The target was the photosystem II protein PsbQ from Cyanophyceae.

Target sequence: MLRVPGVVADLTTSLTVEEKVAFRRQSIRVMKEQFELATVAAKAQDYAIARDNFFVPGRRIWFMFGGTIKRQSPTLYEPLQSRLNRINTSLGQSRPQQNALMSDLQEVNRLMQQAVTTSDANL

Starting nanobody, numbered sequentially along the chain: QVQLVESGGGLVQAGGSLRLSCTASGYTIVLFNLAWYRQAPGKERELVAAIGIFNRTTYADSVKGRFTISRDNTKNTVSLQMDSLKPEDTAVYYCNAQLLFGGDEPADEFWGQGTQVTVSS

Predicted structure:
């Protein structure tokens, strides 16, 4: 399928500075919400649902916005990256180690709340 | 994995109306640019309508004023209201979602299976 560049460029590259800031904030909030849903599912040991909620925010959105967090809050970036890597590995296995997974998810949730707060303050 | 499921296609007489719906599962559509494409037999797939994350829309010239794209992020759904249908609108309609952000990065792109719309004269 050929991409239609004009449609994509018009909807994405024409964002104002204010809209780009709002998009970044919304992306961080969506990431936080999906990690919370993954945590609830993992607590219930429903690892299929935990994977569904984690892998797009943990891998795709983090790839897009992790650099922004690194620049704005380097003390948040390093522990987030480390914990997300461990969660990615754990949820990629058929039988995650429950206690370690929950500890990592809970720490990610704590750090993501700080990331939301930092994002809101950096207008 | 993000999965897109279209519904609402069918047979309708010229001048009639049809509403297509596309529901996403596996991820929220909040960050996605959403679109409807169509492909008639023997023709290339073409954009019909698109809606961005801030609800800006664009339409193919052939459907402007007749079709309306909308999104409902709480229902994880994008819709296409098609009014004043013509036989030329006969095609398979595909839902498309693109997770794009500013620049040269490859984007996640997802397609539905397609739904047939047939407009009889």
């Amino acid at each position: 399928m050929l991409r239609v560049p004009g449609v994509v460029a018009d909807l994405t590259t024409s964002l104002t500075v204010e809209e780009k800031v709002a998009f970044r904030r919304q992306s961080i909030r969506v990431m936080k919400e999906q990690f919370e849903l993954a945590t609830v599912a993992a607590k219930a040991q429903d690892y299929a649902i935990a994977r569904d909620n984690f892998f797009v925010p943990g891998r795709r959105i983090w790839f897009m916005f992790g650099g922004t967090i690194k620049r704005q809050s380097p003390t948040l970036y390093e522990p987030l990256q480390s914990r997300l890597n461990r969660i990615n590995t754990s949820l990629g296995q058929s039988r995650p180690q429950q206690n370690a997974l929950m500890s990592d998810l809970q720490e990610v949730n704590r750090l993501m709340q700080q990331a939301v707060t930092t994002s809101d303050a950096n207008l | 994995q993000v999965q897109l499921v279209e519904s609402g296609g069918g047979l309708v007489q010229a001048g009639g109306s049809l509403r297509l719906s596309c529901t996403a599962s596996g991820y929220t559509i909040v960050l996605f640019n959403l679109a409807w494409y169509r492909q008639a037999p023997g023709k290339e797939r073409e954009l019909v309508a698109a809606i961005g994350i801030f609800n800006r829309t664009t339409y193919a010239d052939s459907v402007k004023g007749r079709f309306t794209i909308s999104r409902d992020n709480t229902k994880n759904t994008v819709s296409l209201q098609m009014d004043s249908l013509k036989p030329e609108d006969t095609a398979v309609y595909y839902c498309n979602a693109q997770l794009l952000f500013g620049g040269d990065e490859p984007a996640d792109e997802f397609w539905g299976q397609g739904t047939q719309v047939t407009v009889s004269s």

All structures and binding outcomes here were computed, not measured.

## Positions 100 and 102

With L100→M + G102→L in CDR3, predicted affinity rose. L100 had rested on target V8, whereas methionine reached T12, L15 and F23. Leucine gave position 102 a steady contact, also with target F23, although binder E105 lost target F63. Fuller coverage of this hydrophobic patch probably helped, but neither mutation was tested alone. The variant became the incumbent.

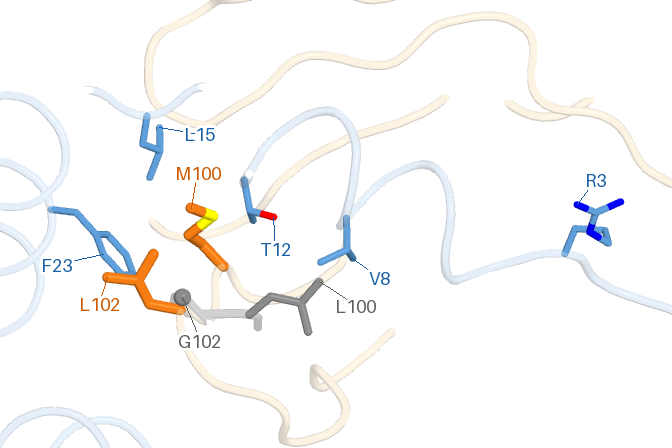
L100→M + G102→L with target V8, T12, L15 and F23; old side chains are gray, new ones orange and target residues blue. Each close-up shows one of several predicted models, with close polar atoms joined by dashes; only those that persist from model to model count as bonds in the text.

## Position 31

L31→Y in CDR1 was far inferior by the score. Leucine had nestled against target F23, Q26, S27, V30 and I61, all on helices. With tyrosine, no reliable binding arrangement emerged, suggesting that this site had little room for a rigid ring.

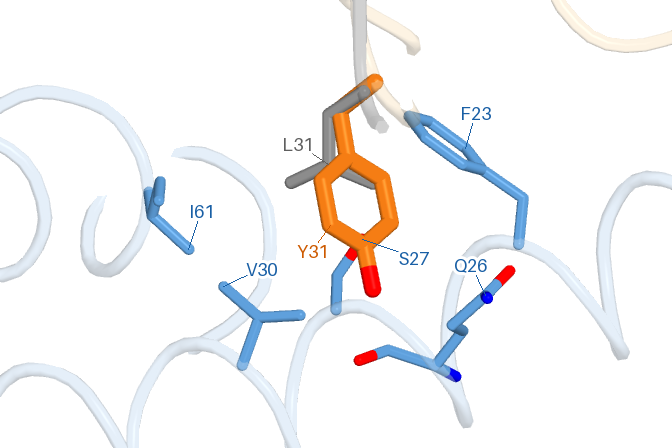
L31→Y with target F23, Q26, S27, V30 and I61.

## Position 56

R56→Y in CDR2 lowered predicted affinity. Arginine had formed a salt bridge with target E19. Tyrosine lay against the same glutamate and hydrogen-bonded to it, but a neutral partner was apparently a poorer match for the carboxylate.

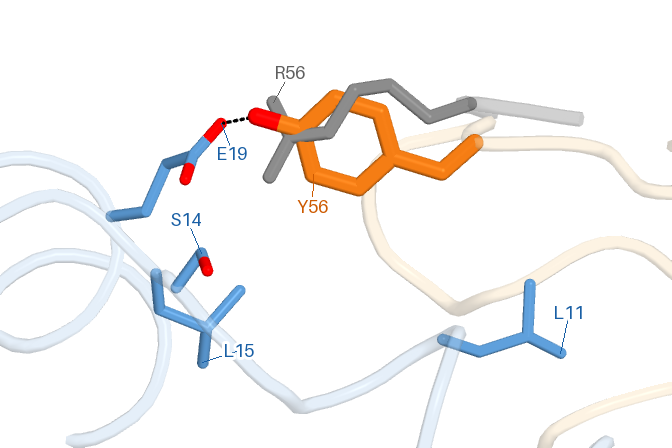
R56→Y with target S14, L15 and E19.

## Position 33

The CDR1 mutation N33→F was inferior by the score. Asparagine had sat against target L11. Phenylalanine might seem a natural partner for leucine, yet the model could not place this variant confidently, perhaps because the ring was too large.

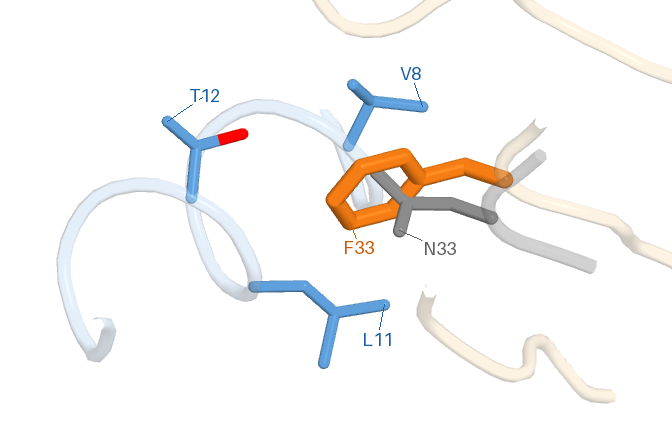
N33→F with target V8, L11 and T12.

## Positions 33 and 109

For N33→S + E109→Y, predicted affinity fell. Serine gave up the contact with target L11 and only grazed V8 and T12. In CDR3, tyrosine settled onto target V4, which glutamate had scarcely reached. Losing the L11 contact may have outweighed that gain, though the two effects could not be separated.

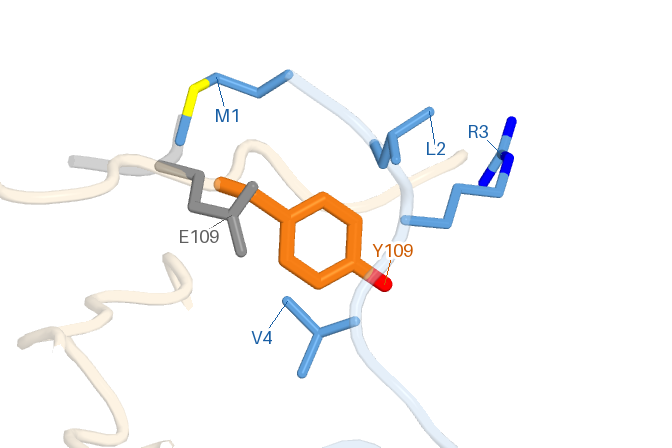
E109→Y with target M1, L2, R3 and V4.

## Position 33 again

N33→H was inferior to the incumbent by the score. Histidine kept some of asparagine's polarity but left the binding mode uncertain. Taken with phenylalanine and serine, this suggested that the space beside target L11 suited a side chain of about asparagine's size.

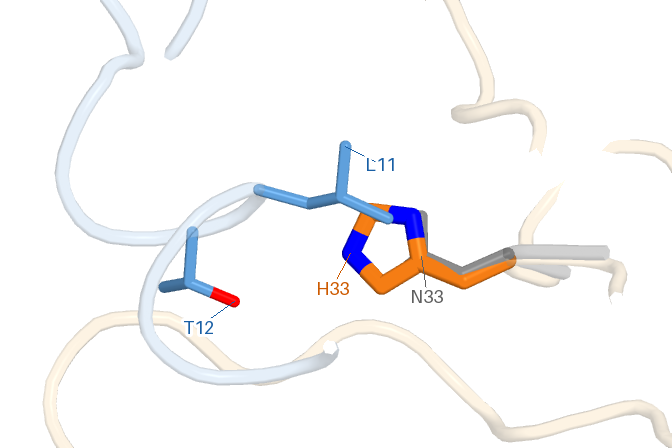
N33→H with target L11 and T12.

## Positions 28 and 56

With T28→D + R56→E, predicted affinity fell sharply, and no dependable complex was modelled. T28 in CDR1 had contacted target V30, while R56 had paired with target E19. The mutations would put a charge beside a hydrophobic residue and one acid opposite another; either could have been costly.

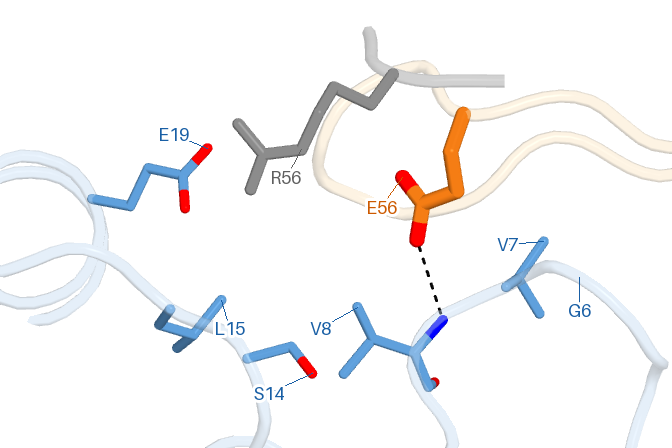
R56→E with target S14, L15 and E19.

## Positions 31 and 99

L31→F + L99→F was far inferior by the score. L31 had filled the site around target F23, V30 and I61, while L99 in CDR3 had only brushed target R60. The variant had no convincing placement. This echoed tyrosine at 31, although the second phenylalanine may have contributed.

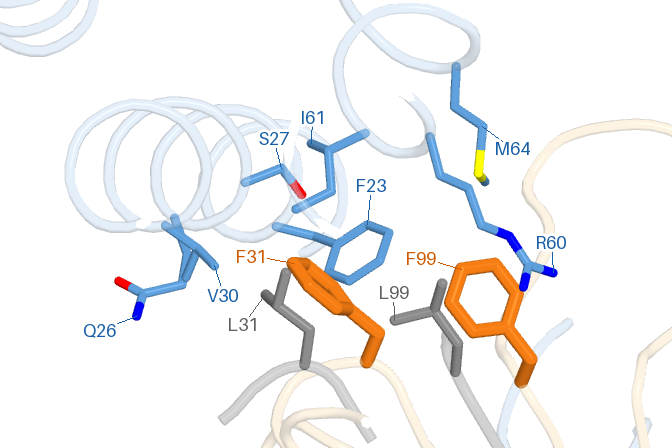
L31→F + L99→F with target F23, V30, R60, I61 and M64.

## Positions 27 and 56

Y27→H + R56→Q brought a large fall in predicted affinity. Y27 in CDR1 had lain against target P57, and aromatic rings often pack well on proline. Histidine offered a smaller, more polar ring, while glutamine removed the charge facing target E19. The resulting structure was too uncertain to show which mattered more.

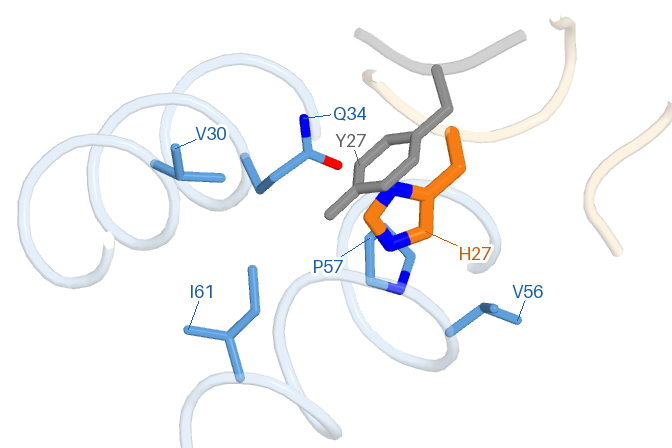
Y27→H with target Q34, V56, P57 and I61.

## Positions 30 and 52

The variant V30→I + G52→S was far inferior by the score. Binder V30 in CDR1 had touched target Q26 and V30, and G52 in CDR2 had just skimmed target L11. The enlarged side chains yielded no trustworthy complex. Crowding or an altered backbone at the glycine was possible, but the contacts gave no answer.

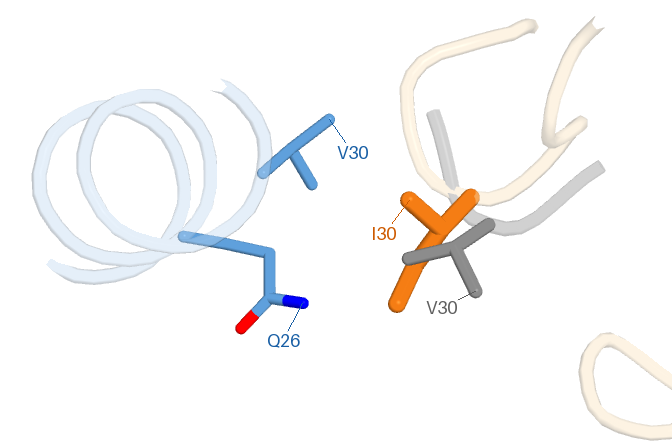
Binder V30→I with target Q26 and V30.

## Positions 31 and 101

With L31→I + F101→M, predicted affinity rose sharply. Isoleucine kept the hydrophobic partners, target F23, V30 and I61, while shedding polar Q26 and S27. Methionine in CDR3 met target M64, as phenylalanine had. Elsewhere, binder L99 closed onto target R60, and binder E105 regained target F63.

The reshaped side chains may have let CDR3 seat more closely, though neither mutation could take the credit alone. Both were carried forward in the new incumbent.

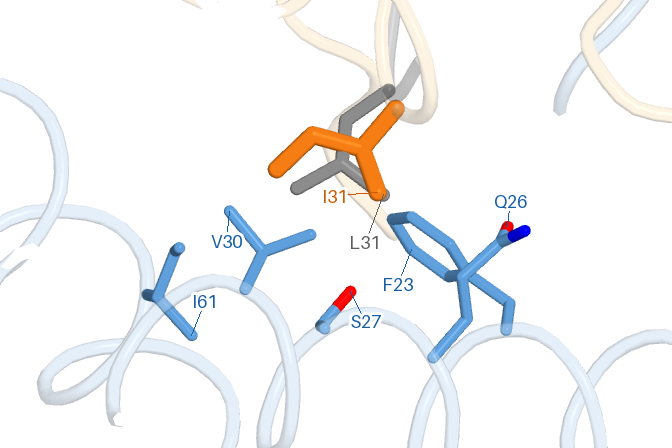
L31→I with target F23, Q26, S27, V30 and I61.

## Position 53

I53→V in CDR2 was superior by the score and became the incumbent. Valine, one carbon smaller, still leaned on target F23. Binder N33 and Q98 lost target V8, and binder M100 lost target T12, so the contacts did not explain the improvement.

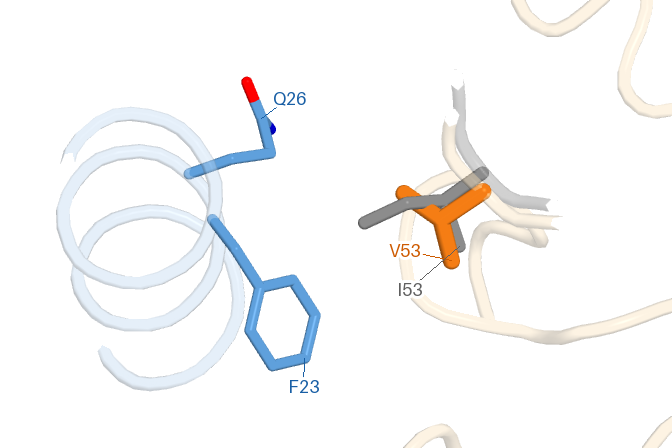
I53→V with target F23 and Q26.

## Position 101

After M101→W, predicted affinity fell. Tryptophan kept methionine's contact with target M64 and added F63, but the wider contact brought no benefit. Since phenylalanine had also been replaced in a superior variant, a flexible chain may have suited this helical surface better than a ring.

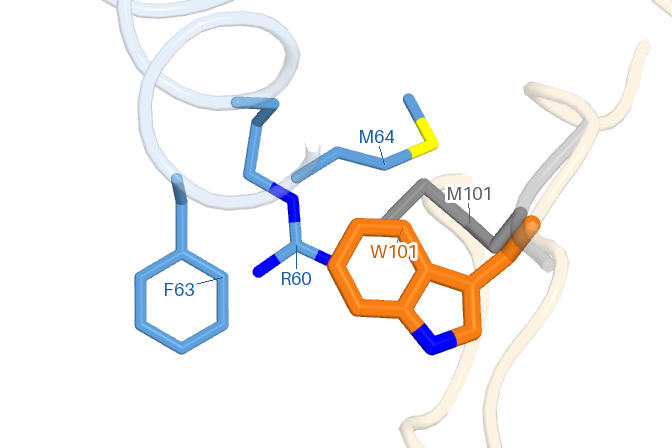
M101→W with target R60, F63 and M64.

## Position 58

T58→S in CDR2 left predicted affinity about the same, and the incumbent stayed. Without threonine's methyl group, the contact with target V7 became marginal. Binder M100 recovered target T12, while binder N33 lost target L11. These light contacts seemed able to trade places at little cost.

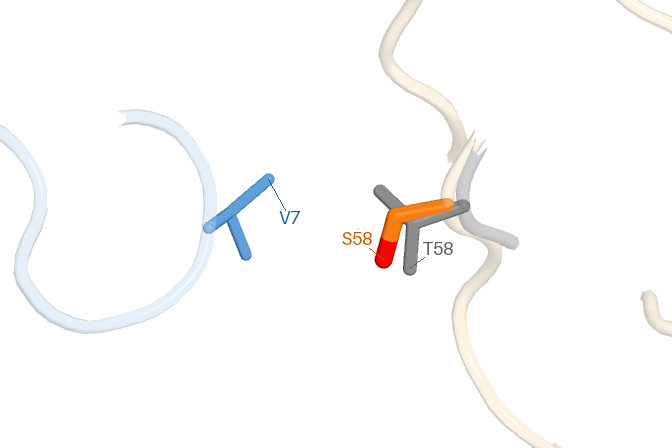
T58→S with target V7.

## Position 54

The CDR2 mutation F54→L was far inferior by the score. Phenylalanine had spanned target L15, E19, A22 and F23; leucine reached only E19. Binder Q1, Y27 and T28 also lost their contacts with target D52, P57 and V30, respectively.

Binder V30 and Q98 gained target V30 and V8, and R56 added a hydrogen bond to target S14, but these did not compensate. The broad ring appeared to anchor the nanobody, with effects well beyond its own site.

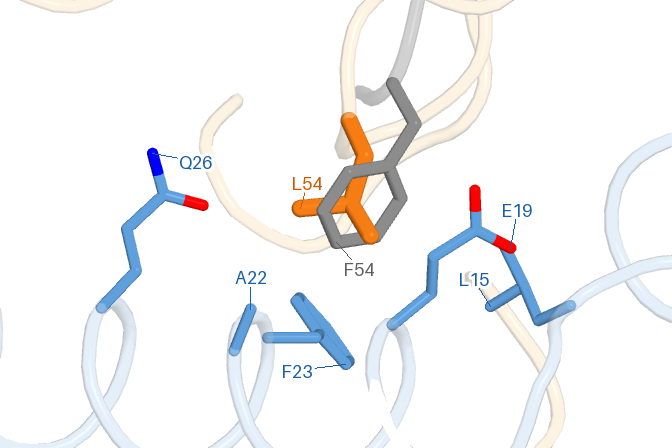
F54→L with target L15, E19, A22 and F23.

## Position 108

D108→S in CDR3 was level with the incumbent by the score and was not kept. Aspartate had touched target V56 and formed a salt bridge with target R60; serine hardly reached either. Binder Q98 and L102 picked up target V8 and M64, respectively. The salt bridge was apparently dispensable, or these gains offset its loss.

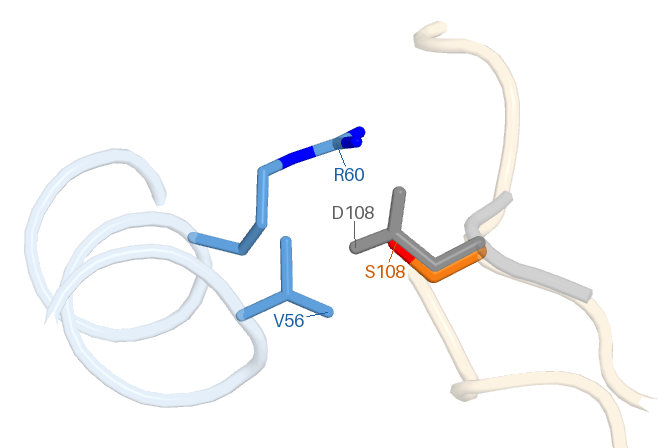
D108→S with target V56 and R60.

## Positions 31 and 54

With I31→S + F54→I, predicted affinity fell steeply, and the nanobody could not be positioned with confidence. I31 had engaged target F23, V30 and I61, and F54 the patch from target L15 to F23. Shrinking both probably stripped too much hydrophobic surface from around F23, though their separate costs remained unknown.

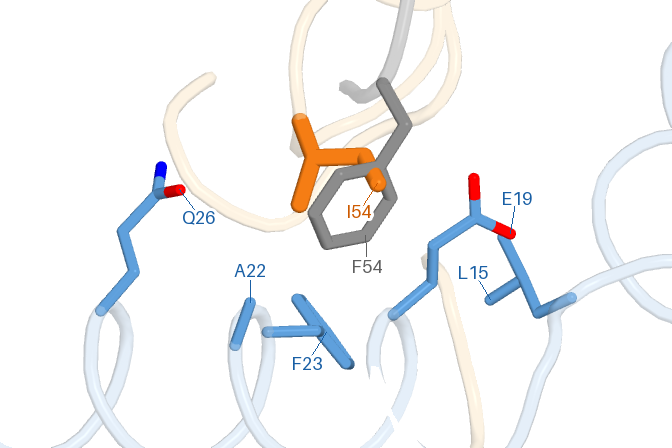
F54→I with target L15, E19, A22 and F23.

## The final design

The best design carried L31→I + I53→V + L100→M + F101→M + G102→L. It was far superior to the start by the score, with a confidently predicted interface.

Final sequence: QVQLVESGGGLVQAGGSLRLSCTASGYTIVIFNLAWYRQAPGKERELVAAIGVFNRTTYADSVKGRFTISRDNTKNTVSLQMDSLKPEDTAVYYCNAQLMMLGDEPADEFWGQGTQVTVSS

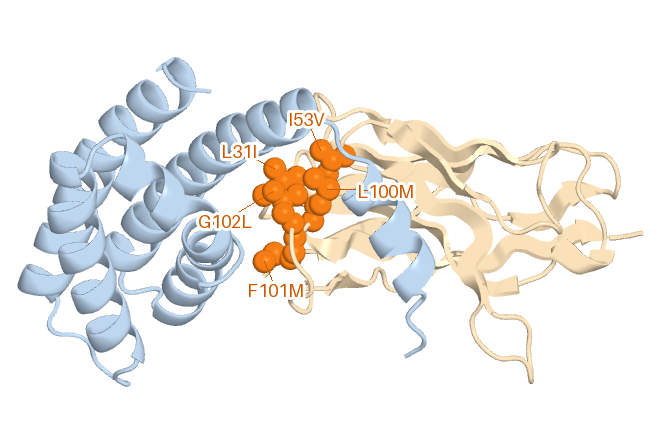
The whole final complex, with the target pale blue, the binder pale orange and side chains that differ from the start as orange spheres.

The predictions favored a hydrophobic cluster around target F23, built from binder I31, V53, F54, M100 and L102. Position 54 called for phenylalanine's broad ring, whereas 31 and 53 did best with branched aliphatic chains. Methionine at 100 and leucine at 102 were favored as a pair, and methionine at 101, against target M64, together with I31.

Around that cluster, the predictions favored arginine at binder 56 opposite target E19, and asparagine at binder 33 beside target L11. Binder Y27, packed on target P57 and hydrogen-bonded to the backbone of D52 and V56, also seemed worth keeping, although it was never mutated alone. Binder positions 58 and 108 each tolerated serine.

The changes to avoid, on these predictions, were rings at binder 31 or 33, tryptophan at 101, a smaller aliphatic chain at 54, and loss of the positive charge at 56.